# A helical minibinder against ribosomal protein bL25

The starting design was a 68-residue minibinder that laid two helices across the strands and loops of its target, the large ribosomal subunit protein bL25 from Aeriscardovia sp. Every structure and every statement about binding came from prediction, not measurement.

Target sequence: MAKIELKGEKREEFGKGFSRRLRQRGRIPASVYSHGNKPIFFHVDYNATVSSLRNVNAVYELEIGFDGEEKVMAVVKDVQKNPVSSKIESIDFYKVEKGEKIEVTVPVFIEGVTKGNSTALIEVQKVRAKADVEHLPQSLVLSVEGMQAGQEIRGKDIKLDEGITLLGVGPEETLVKIVSPEGKKK

Starting design: SEEEEKEKIKKILGKLFEELKEAQKEFKKEFRKAKKEGEDVDYEEFIEKMNAFHQALEIVYKALKELD

The two are predicted to dock like this:
């Protein structure tokens, strides 16, 4: 999986007024945390960052400072949004290392068309997974093609790429259920 | 009466479910036809729209079950 390059400038000034002015300049306040080290506080371009966030569980190469004097491999830990405007107000990153296994949240999607007058209900919208930082899953896509009302996709039915482990999903836990408004076969 | 209104609403929602399902099938059919004829197709957009159909159908399904 390719790394996303994102350039940042270190922050020397903090507080509500400074953060507001950064956002007015089209910048997002950001931080990157690492285990046992002080966080680096910086800011990044709004448009470039928003576009990059469409890549779920992407690995970033953060280039912070003059000529990228600090390069940090990271994943997004948290995104703070304005509840009214939905604009991004801040981003927290977590530093990762090559070869590290981390836990990520993976959205569940479905594909295909169920049989008859039926549809699929996603019972589990997101799952947690542990994977190598260089092979993080972006999504879990489950096929419901041709499935009938009453059928389910359970934890045991899920096939994953090598090196990816689902966490907190039991083998008998239903992730997707096929339903019909009639409630009985036609 | 209240029961008569519930039955009218259930009929409307049932028809909406059927229409959404038919639209979903038609969208899939159009995608397959475009691919077969050698047109450039966007698989990510196809998946997104299929999920949107399932979400819409789920909303209607839940509304119907609430009226039962």
């Amino acid at each position: 999986m390719a790394k996303i390059e994102l350039k940042g400038e270190k922050r020397e000034e903090f507080g509500k007024g400074f953060s507001r002015r950064l956002r007015q300049r089209g910048r997002i306040p950001a931080s990157v945390y690492s285990h046992g080290n002080k966080p680096i506080f910086f800011h990044v371009d709004y448009n470039a960052t928003v576009s990059s966030l469409r890549n779920v569980n992407a690995v970033y190469e953060l280039e912070i400072g003059f000529d990228g004097e600090e390069k940090v491999m990271a994943v997004v830990k948290d995104v703070q949004k304005n509840p009214v405007s939905s604009k991004i107000e801040s981003i927290d990153f977590y530093k990762v290392e090559k070869g590290e296994k981390i836990e990520v949240t993976v959205p569940v999607f479905i594909e295909g068309v169920t049989k008859g007058n039926s549809t699929a209900l996603i019972e589990v919208q997101k799952v947690r997974a542990k994977a190598d930082v260089e092979h993080l899953p972006q999504s879990l896509v489950l096929s419901v093609e041709g499935m009938q009302a009453g059928q389910e996709i359970r934890g045991k039915d899920i096939k994953l790429d090598e090196g990816i482990t689902l966490l907190g999903v039991g083998p008998e836990e239903t992730l997707v259920k096929i339903v019909s408004p009639e409630g009985k076969k036609k | 009466s209240e029961e008569e209104e519930k039955e009218k609403i259930k009929k409307i929602l049932g028809k909406l479910f059927e229409e959404l399902k038919e639209a979903q099938k038609e969208f899939k059919k159009e995608f397959r036809k475009a691919k077969k004829e050698g047109e450039d197709v966007d698989y990510e957009e196809f998946i997104e729209k299929m999920n949107a159909f399932h979400q819409a159908l789920e909303i209607v399904y839940k509304a119907l079950k609430e009226l039962d």

On the binder's first helix, F17 rested against target N117, S118, T119 and P181, while K21 hydrogen-bonded to target T114 and S118. On the second, N51 and H54 bonded to the target backbone, and Y61 covered target L121, V179, S180 and P181.

Each mutant was compared with the parent sequence, the best design up to that point. Residues numbered above 100 belong to the target; the rest are the binder's unless stated otherwise.

## 1. I47->L

I47, on the second helix, only grazed target E111. With I47->L in place, the binder was predicted to outbind the starting design, and the change was kept. Leucine made no steady target contact, so the contacts did not explain the gain; its greater preference for helices may have contributed.

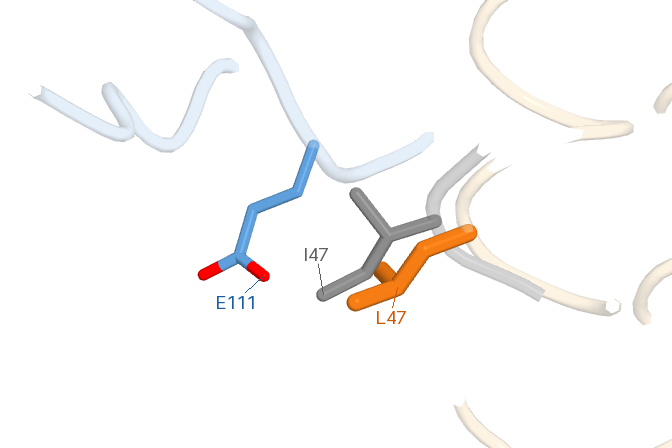
I47->L beside target E111, with the old side chain gray, the new one orange and target residues blue. In every panel, a dashed line is a polar contact in that particular model; a bond that most other predictions lack is treated as absent in the text.

## 2. F46->Y

The neighbouring F46 had no steady contact with the target. For F46->Y, the prediction was better binding, and this mutant became the parent sequence. Tyrosine made no steady contact either, but Y43 gained a hydrogen bond to target E111, and L47 settled against F109 and E111, suggesting an indirect benefit.

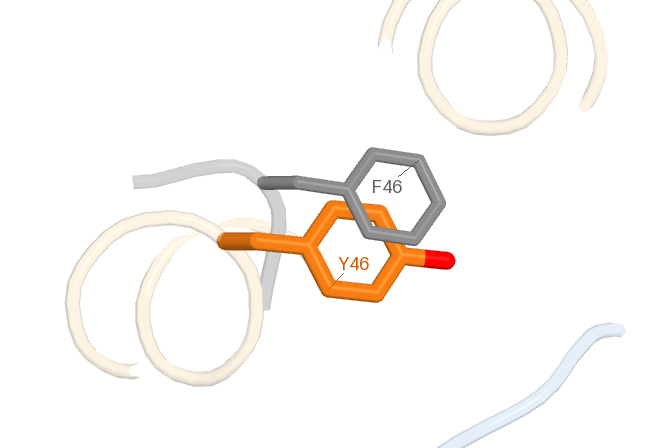
F46->Y, with no target residue close enough to be drawn.

## 3. F17->W

F17, on the first helix, lay against target N117, S118, T119 and P181. Swapped into the parent sequence, F17->W impaired predicted binding. Tryptophan kept those partners and added a hydrogen bond to N117, so the contacts offered no clear explanation. The larger ring may have fitted less comfortably between the target loops.

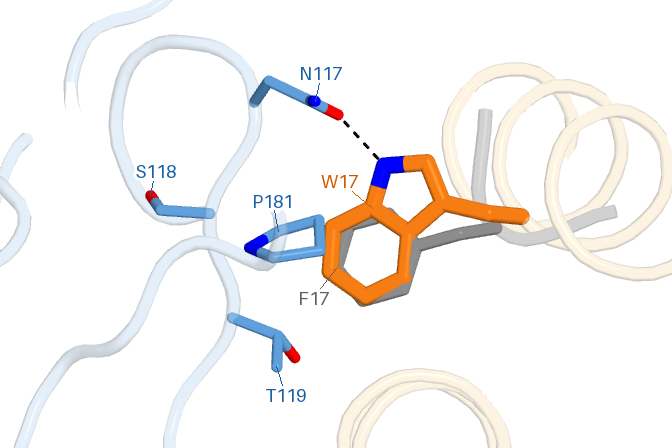
F17->W with target N117, S118, T119 and P181.

## 4. K21->V + K25->Y + K28->L

Along the first helix, K21 bonded to target T114 and S118, K25 brushed V113, and K28 touched V113 while forming a salt bridge with E145. The triple change was predicted to leave the binder less able to bind. V21 scarcely reached the loop, Y25 still only brushed V113, and L28 met G112 and V113. Losing K21's hydrogen bonds was a plausible cause, though it was not isolated.

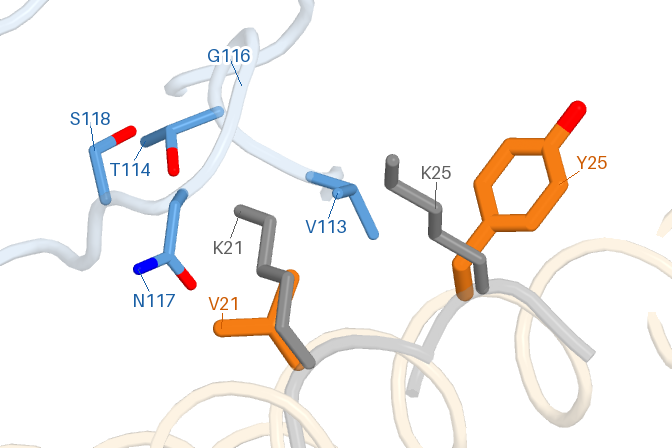
K21->V and K25->Y with target V113, T114, G116, N117 and S118.

## 5. E18->L + K21->R + L64->Y

E18 sat near the like charge of target E182, K21 bonded to T114 and S118, and L64, on the second helix, touched P181. Together, the changes left a weaker binder in the prediction. Yet L18 reached N117, R21 kept the loop bonds and added one to G116, and Y64 stayed on P181. Although L47 lost contact with E111, the contacts did not identify a responsible change.

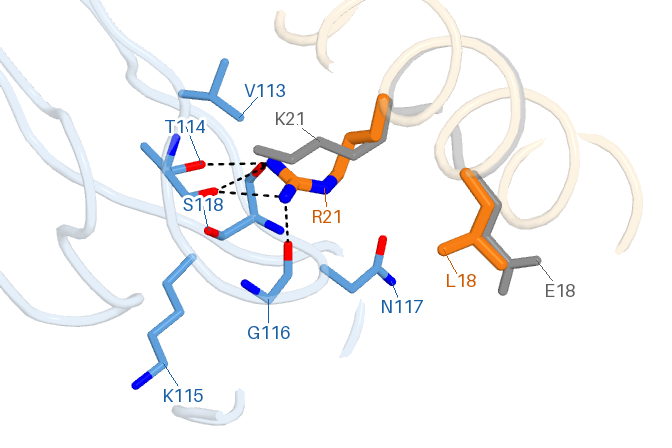
K21->R and E18->L beside the target loop from V113 to S118.

## 6. H54->N

In the parent sequence, H54 on the second helix lay against target I110 and hydrogen-bonded to T119 and the G112 backbone. With H54->N, the modelled grip on the target loosened. Asparagine retained I110 but neither bond, and L47 lost F109, E111 and V141. In this background, the shorter side chain apparently failed to reach its polar partners.

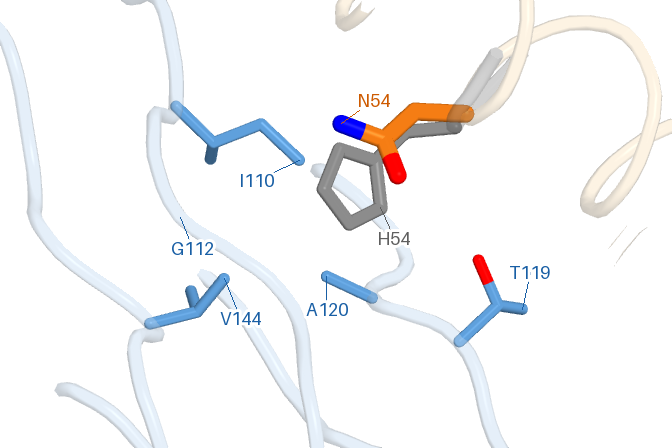
H54->N with target I110, G112, T119, A120 and V144.

## 7. K10->R

K10, early in the first helix, made no steady target contact. With K10->R in place, the binder appeared to match the parent sequence in predicted binding, and the change was not retained. Arginine also found no lasting partner, as might be expected of a charge-preserving exchange outside the main interface.

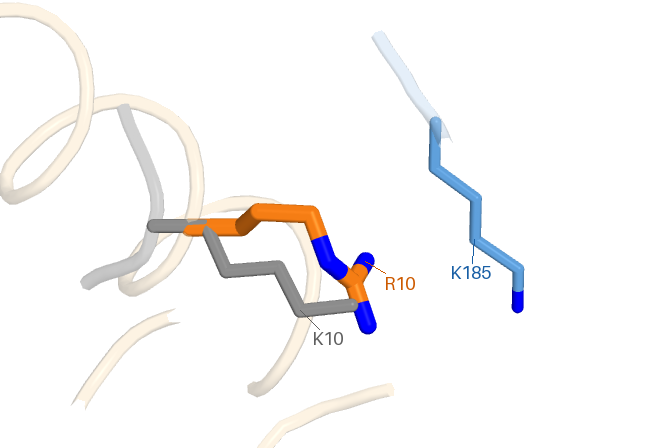
K10->R with target K185.

## 8. F17->R + Q24->K + Y61->I

F17 and Y61 met target P181 from different helices, also covering T119 and L121 respectively, while Q24 touched V113. The computed result for this mutant was far worse binding. It could not be placed reliably on the target, so its contacts were unknown. Removing both aromatic rings probably cost important packing, although the three effects could not be separated.

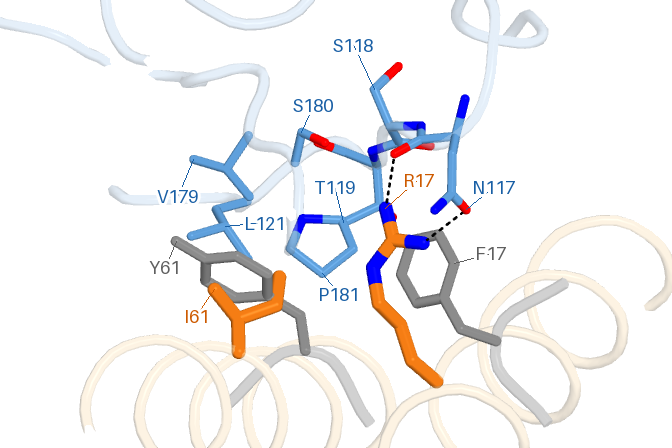
F17->R and Y61->I with target N117, S118, T119, L121, V179, S180 and P181.

## 9. F17->L + R32->K + L47->F

F17 spanned target N117 to T119 and P181, R32 had no steady partner, and L47 touched F109, E111 and V141. Introduced into the parent sequence, these changes severely impaired predicted binding. L17 retained only P181, F47 retained only E111, and K32 remained unengaged. Y43 and N51 also lost hydrogen bonds. Reduced packing at position 17 may have contributed, but no change could be blamed alone.

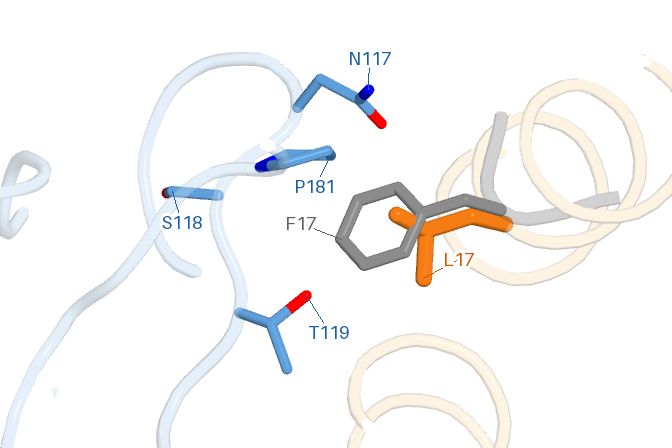
F17->L with target N117, S118, T119 and P181.

## 10. K25->V

K25, on the first helix, made only glancing contact with target V113. K25->V was predicted to leave the binder about as able to bind as before, and was not carried forward. Valine also merely grazed V113, suggesting that neither side chain contributed much.

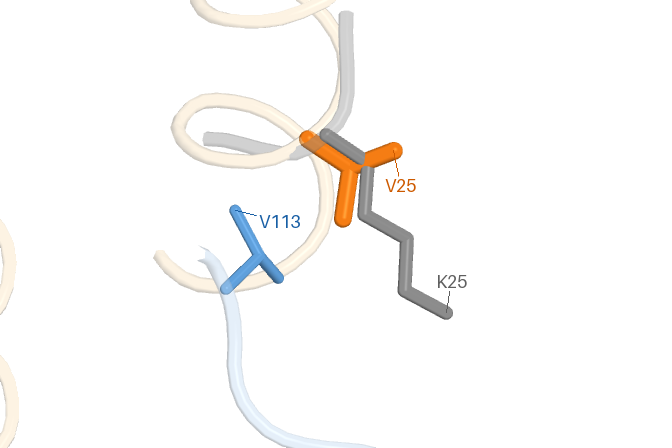
K25->V with target V113.

## 11. K21->S + N51->Y + E58->L

K21 bonded to target T114 and S118. On the second helix, N51 touched F109 and bonded to the I110 backbone, while E58 rested on L121. The three changes left a far weaker predicted binder. No reliable arrangement of the complex emerged. Serine may have been too short for the loop, or tyrosine too bulky beside the strand, but neither was tested alone.

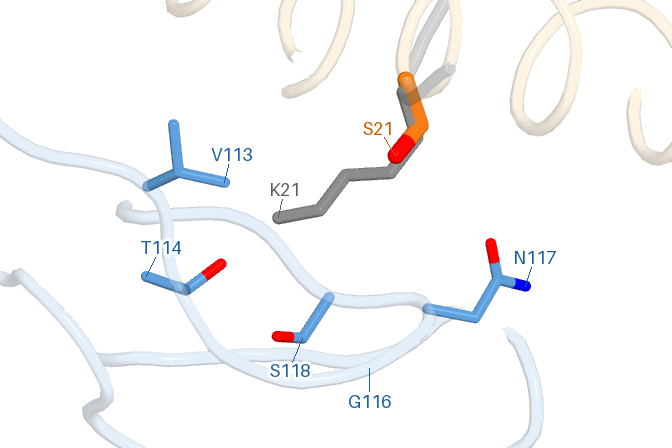
K21->S, laid onto the earlier design's pose, with target V113, T114, G116, N117 and S118.

## 12. K28->N + Y43->R + H54->N

K28 touched target V113 and paired with E145, Y43 hydrogen-bonded to E111, and H54 bonded to G112 and T119. The predicted grip of this mutant tightened, and it became the parent sequence.

R43 formed a salt bridge with E111. N28 stayed on V113, R32 took over the bridge to E145, and Y46 bonded to the G112 backbone. N54 now hydrogen-bonded to T119 and the A120 backbone. Because H54->N alone had been unfavorable, its effect seemed to depend on the accompanying changes, perhaps through a shift in how the helices sat.

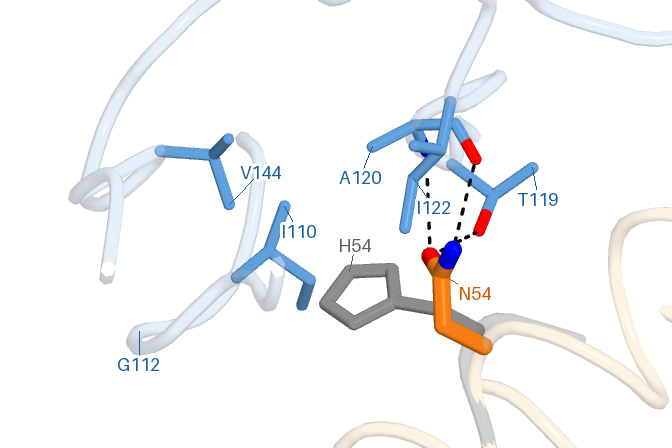
H54->N with target I110, G112, T119, A120, I122 and V144.

## 13. E58->R

In the new parent sequence, E58 lay against target A120 and L121 and bonded to the I122 backbone. With E58->R in place, the binder was predicted to underperform the parent sequence. Arginine retained only L121, and N51 and N54 lost their hydrogen bonds to the target. Unlike glutamate, its side chain cannot accept a backbone hydrogen bond, and its bulk may have unsettled neighbouring contacts.

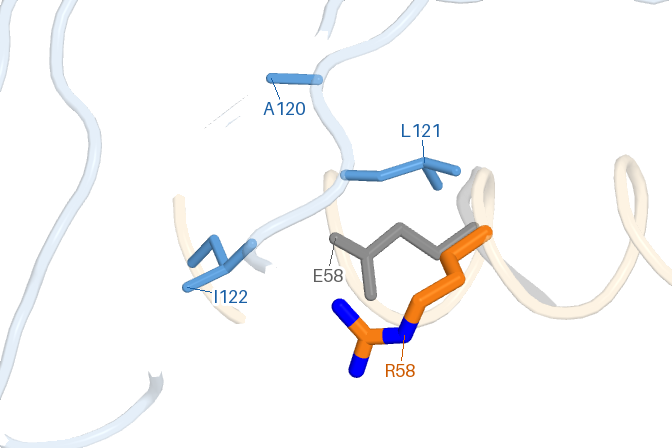
E58->R with target A120, L121 and I122.

## 14. K21->H + N51->M + E58->V

All three original residues bonded to the target backbone: K21 at T114 and S118, N51 at I110, and E58 at I122. The prediction for this mutant was about the same binding, so the parent sequence stood. H21 preserved the loop bonds and added one to G116, M51 touched F109 and I122, and V58 kept L121. The added contacts may have offset the bonds lost at positions 51 and 58.

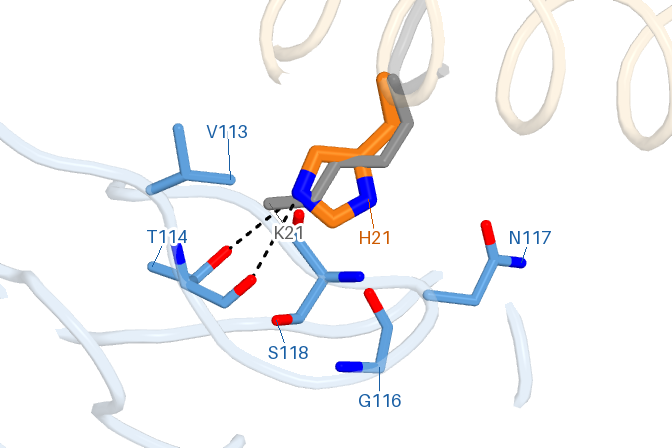
K21->H with target V113, T114, G116, N117 and S118.

## 15. K25->E + F31->Y + E58->R

K25 now rested on target V113, F31 had no steady target contact, and E58 engaged A120, L121 and I122. Placed in the parent sequence, the changes impaired computed binding. E25 stayed on V113 and Y31 remained unengaged, while R58 again kept only L121. Since E58->R had been unfavorable alone, it was the likeliest cause.

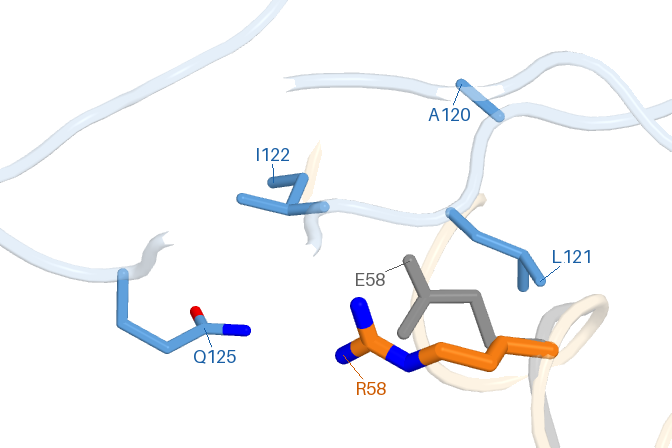
E58->R with target A120, L121, I122 and Q125.

## 16. Q24->H + E44->K + N51->L

Q24 grazed target V113, E44 had no steady partner, and N51 touched F109 and bonded to I110. This mutant was predicted to be about as able to bind as the parent sequence, and was not adopted. H24 settled on V113, K44 bonded to the backbone of target R54, and L51 kept F109 without the I110 bond. Gains and losses may have balanced.

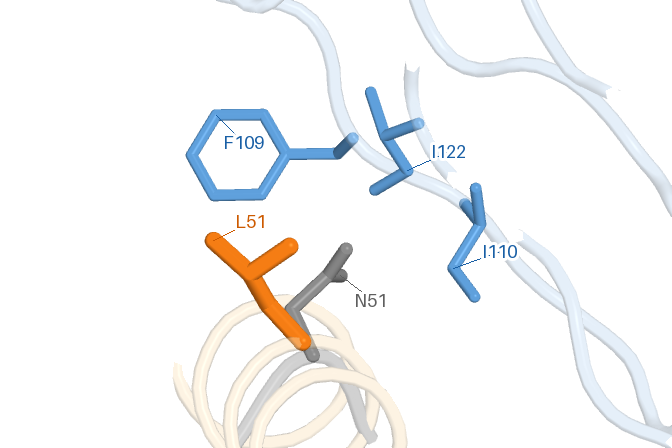
N51->L with target F109, I110 and I122.

## The final design and what the target favors

The best design was mutant 12, carrying K28->N + Y43->R + F46->Y + I47->L + H54->N. It was predicted to bind far better than the starting design, with a confidently modelled interface.

Final design: SEEEEKEKIKKILGKLFEELKEAQKEFNKEFRKAKKEGEDVDREEYLEKMNAFNQALEIVYKALKELD

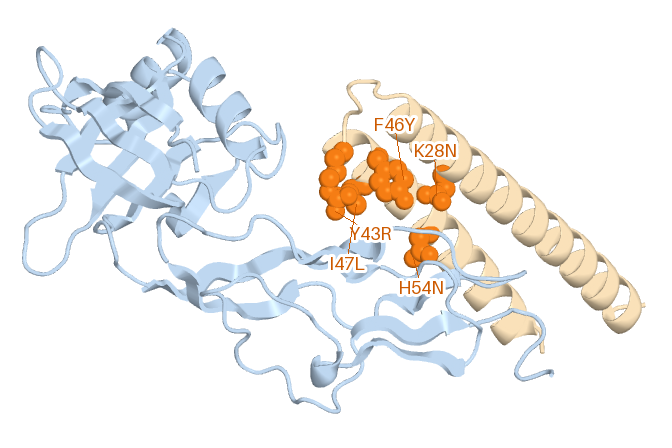
The whole final complex, with the target pale blue, the binder pale orange and side chains that differ from the start as orange spheres.

The predictions favored aromatic packing around target P181, supplied by F17 and Y61. Phenylalanine was preferred to tryptophan at position 17, and both combinations that removed its aromatic ring fared far worse. Position 21 appeared to need a hydrogen-bond donor that reached T114 and S118. Lysine served and histidine was tolerated in combination, whereas mutants containing valine, serine or even arginine fell behind.

On the second helix, the predictions favored Y46 and L47 individually. R43 opposite acidic E111 and N54 beside T119 and A120 were favored together with N28 on the first helix. N51 and E58 offered polar groups to the target's strand backbones, although methionine or leucine at 51 and valine at 58 were tolerated in combinations. The predictions argued against arginine at 58, and against asparagine at 54 without its accompanying changes.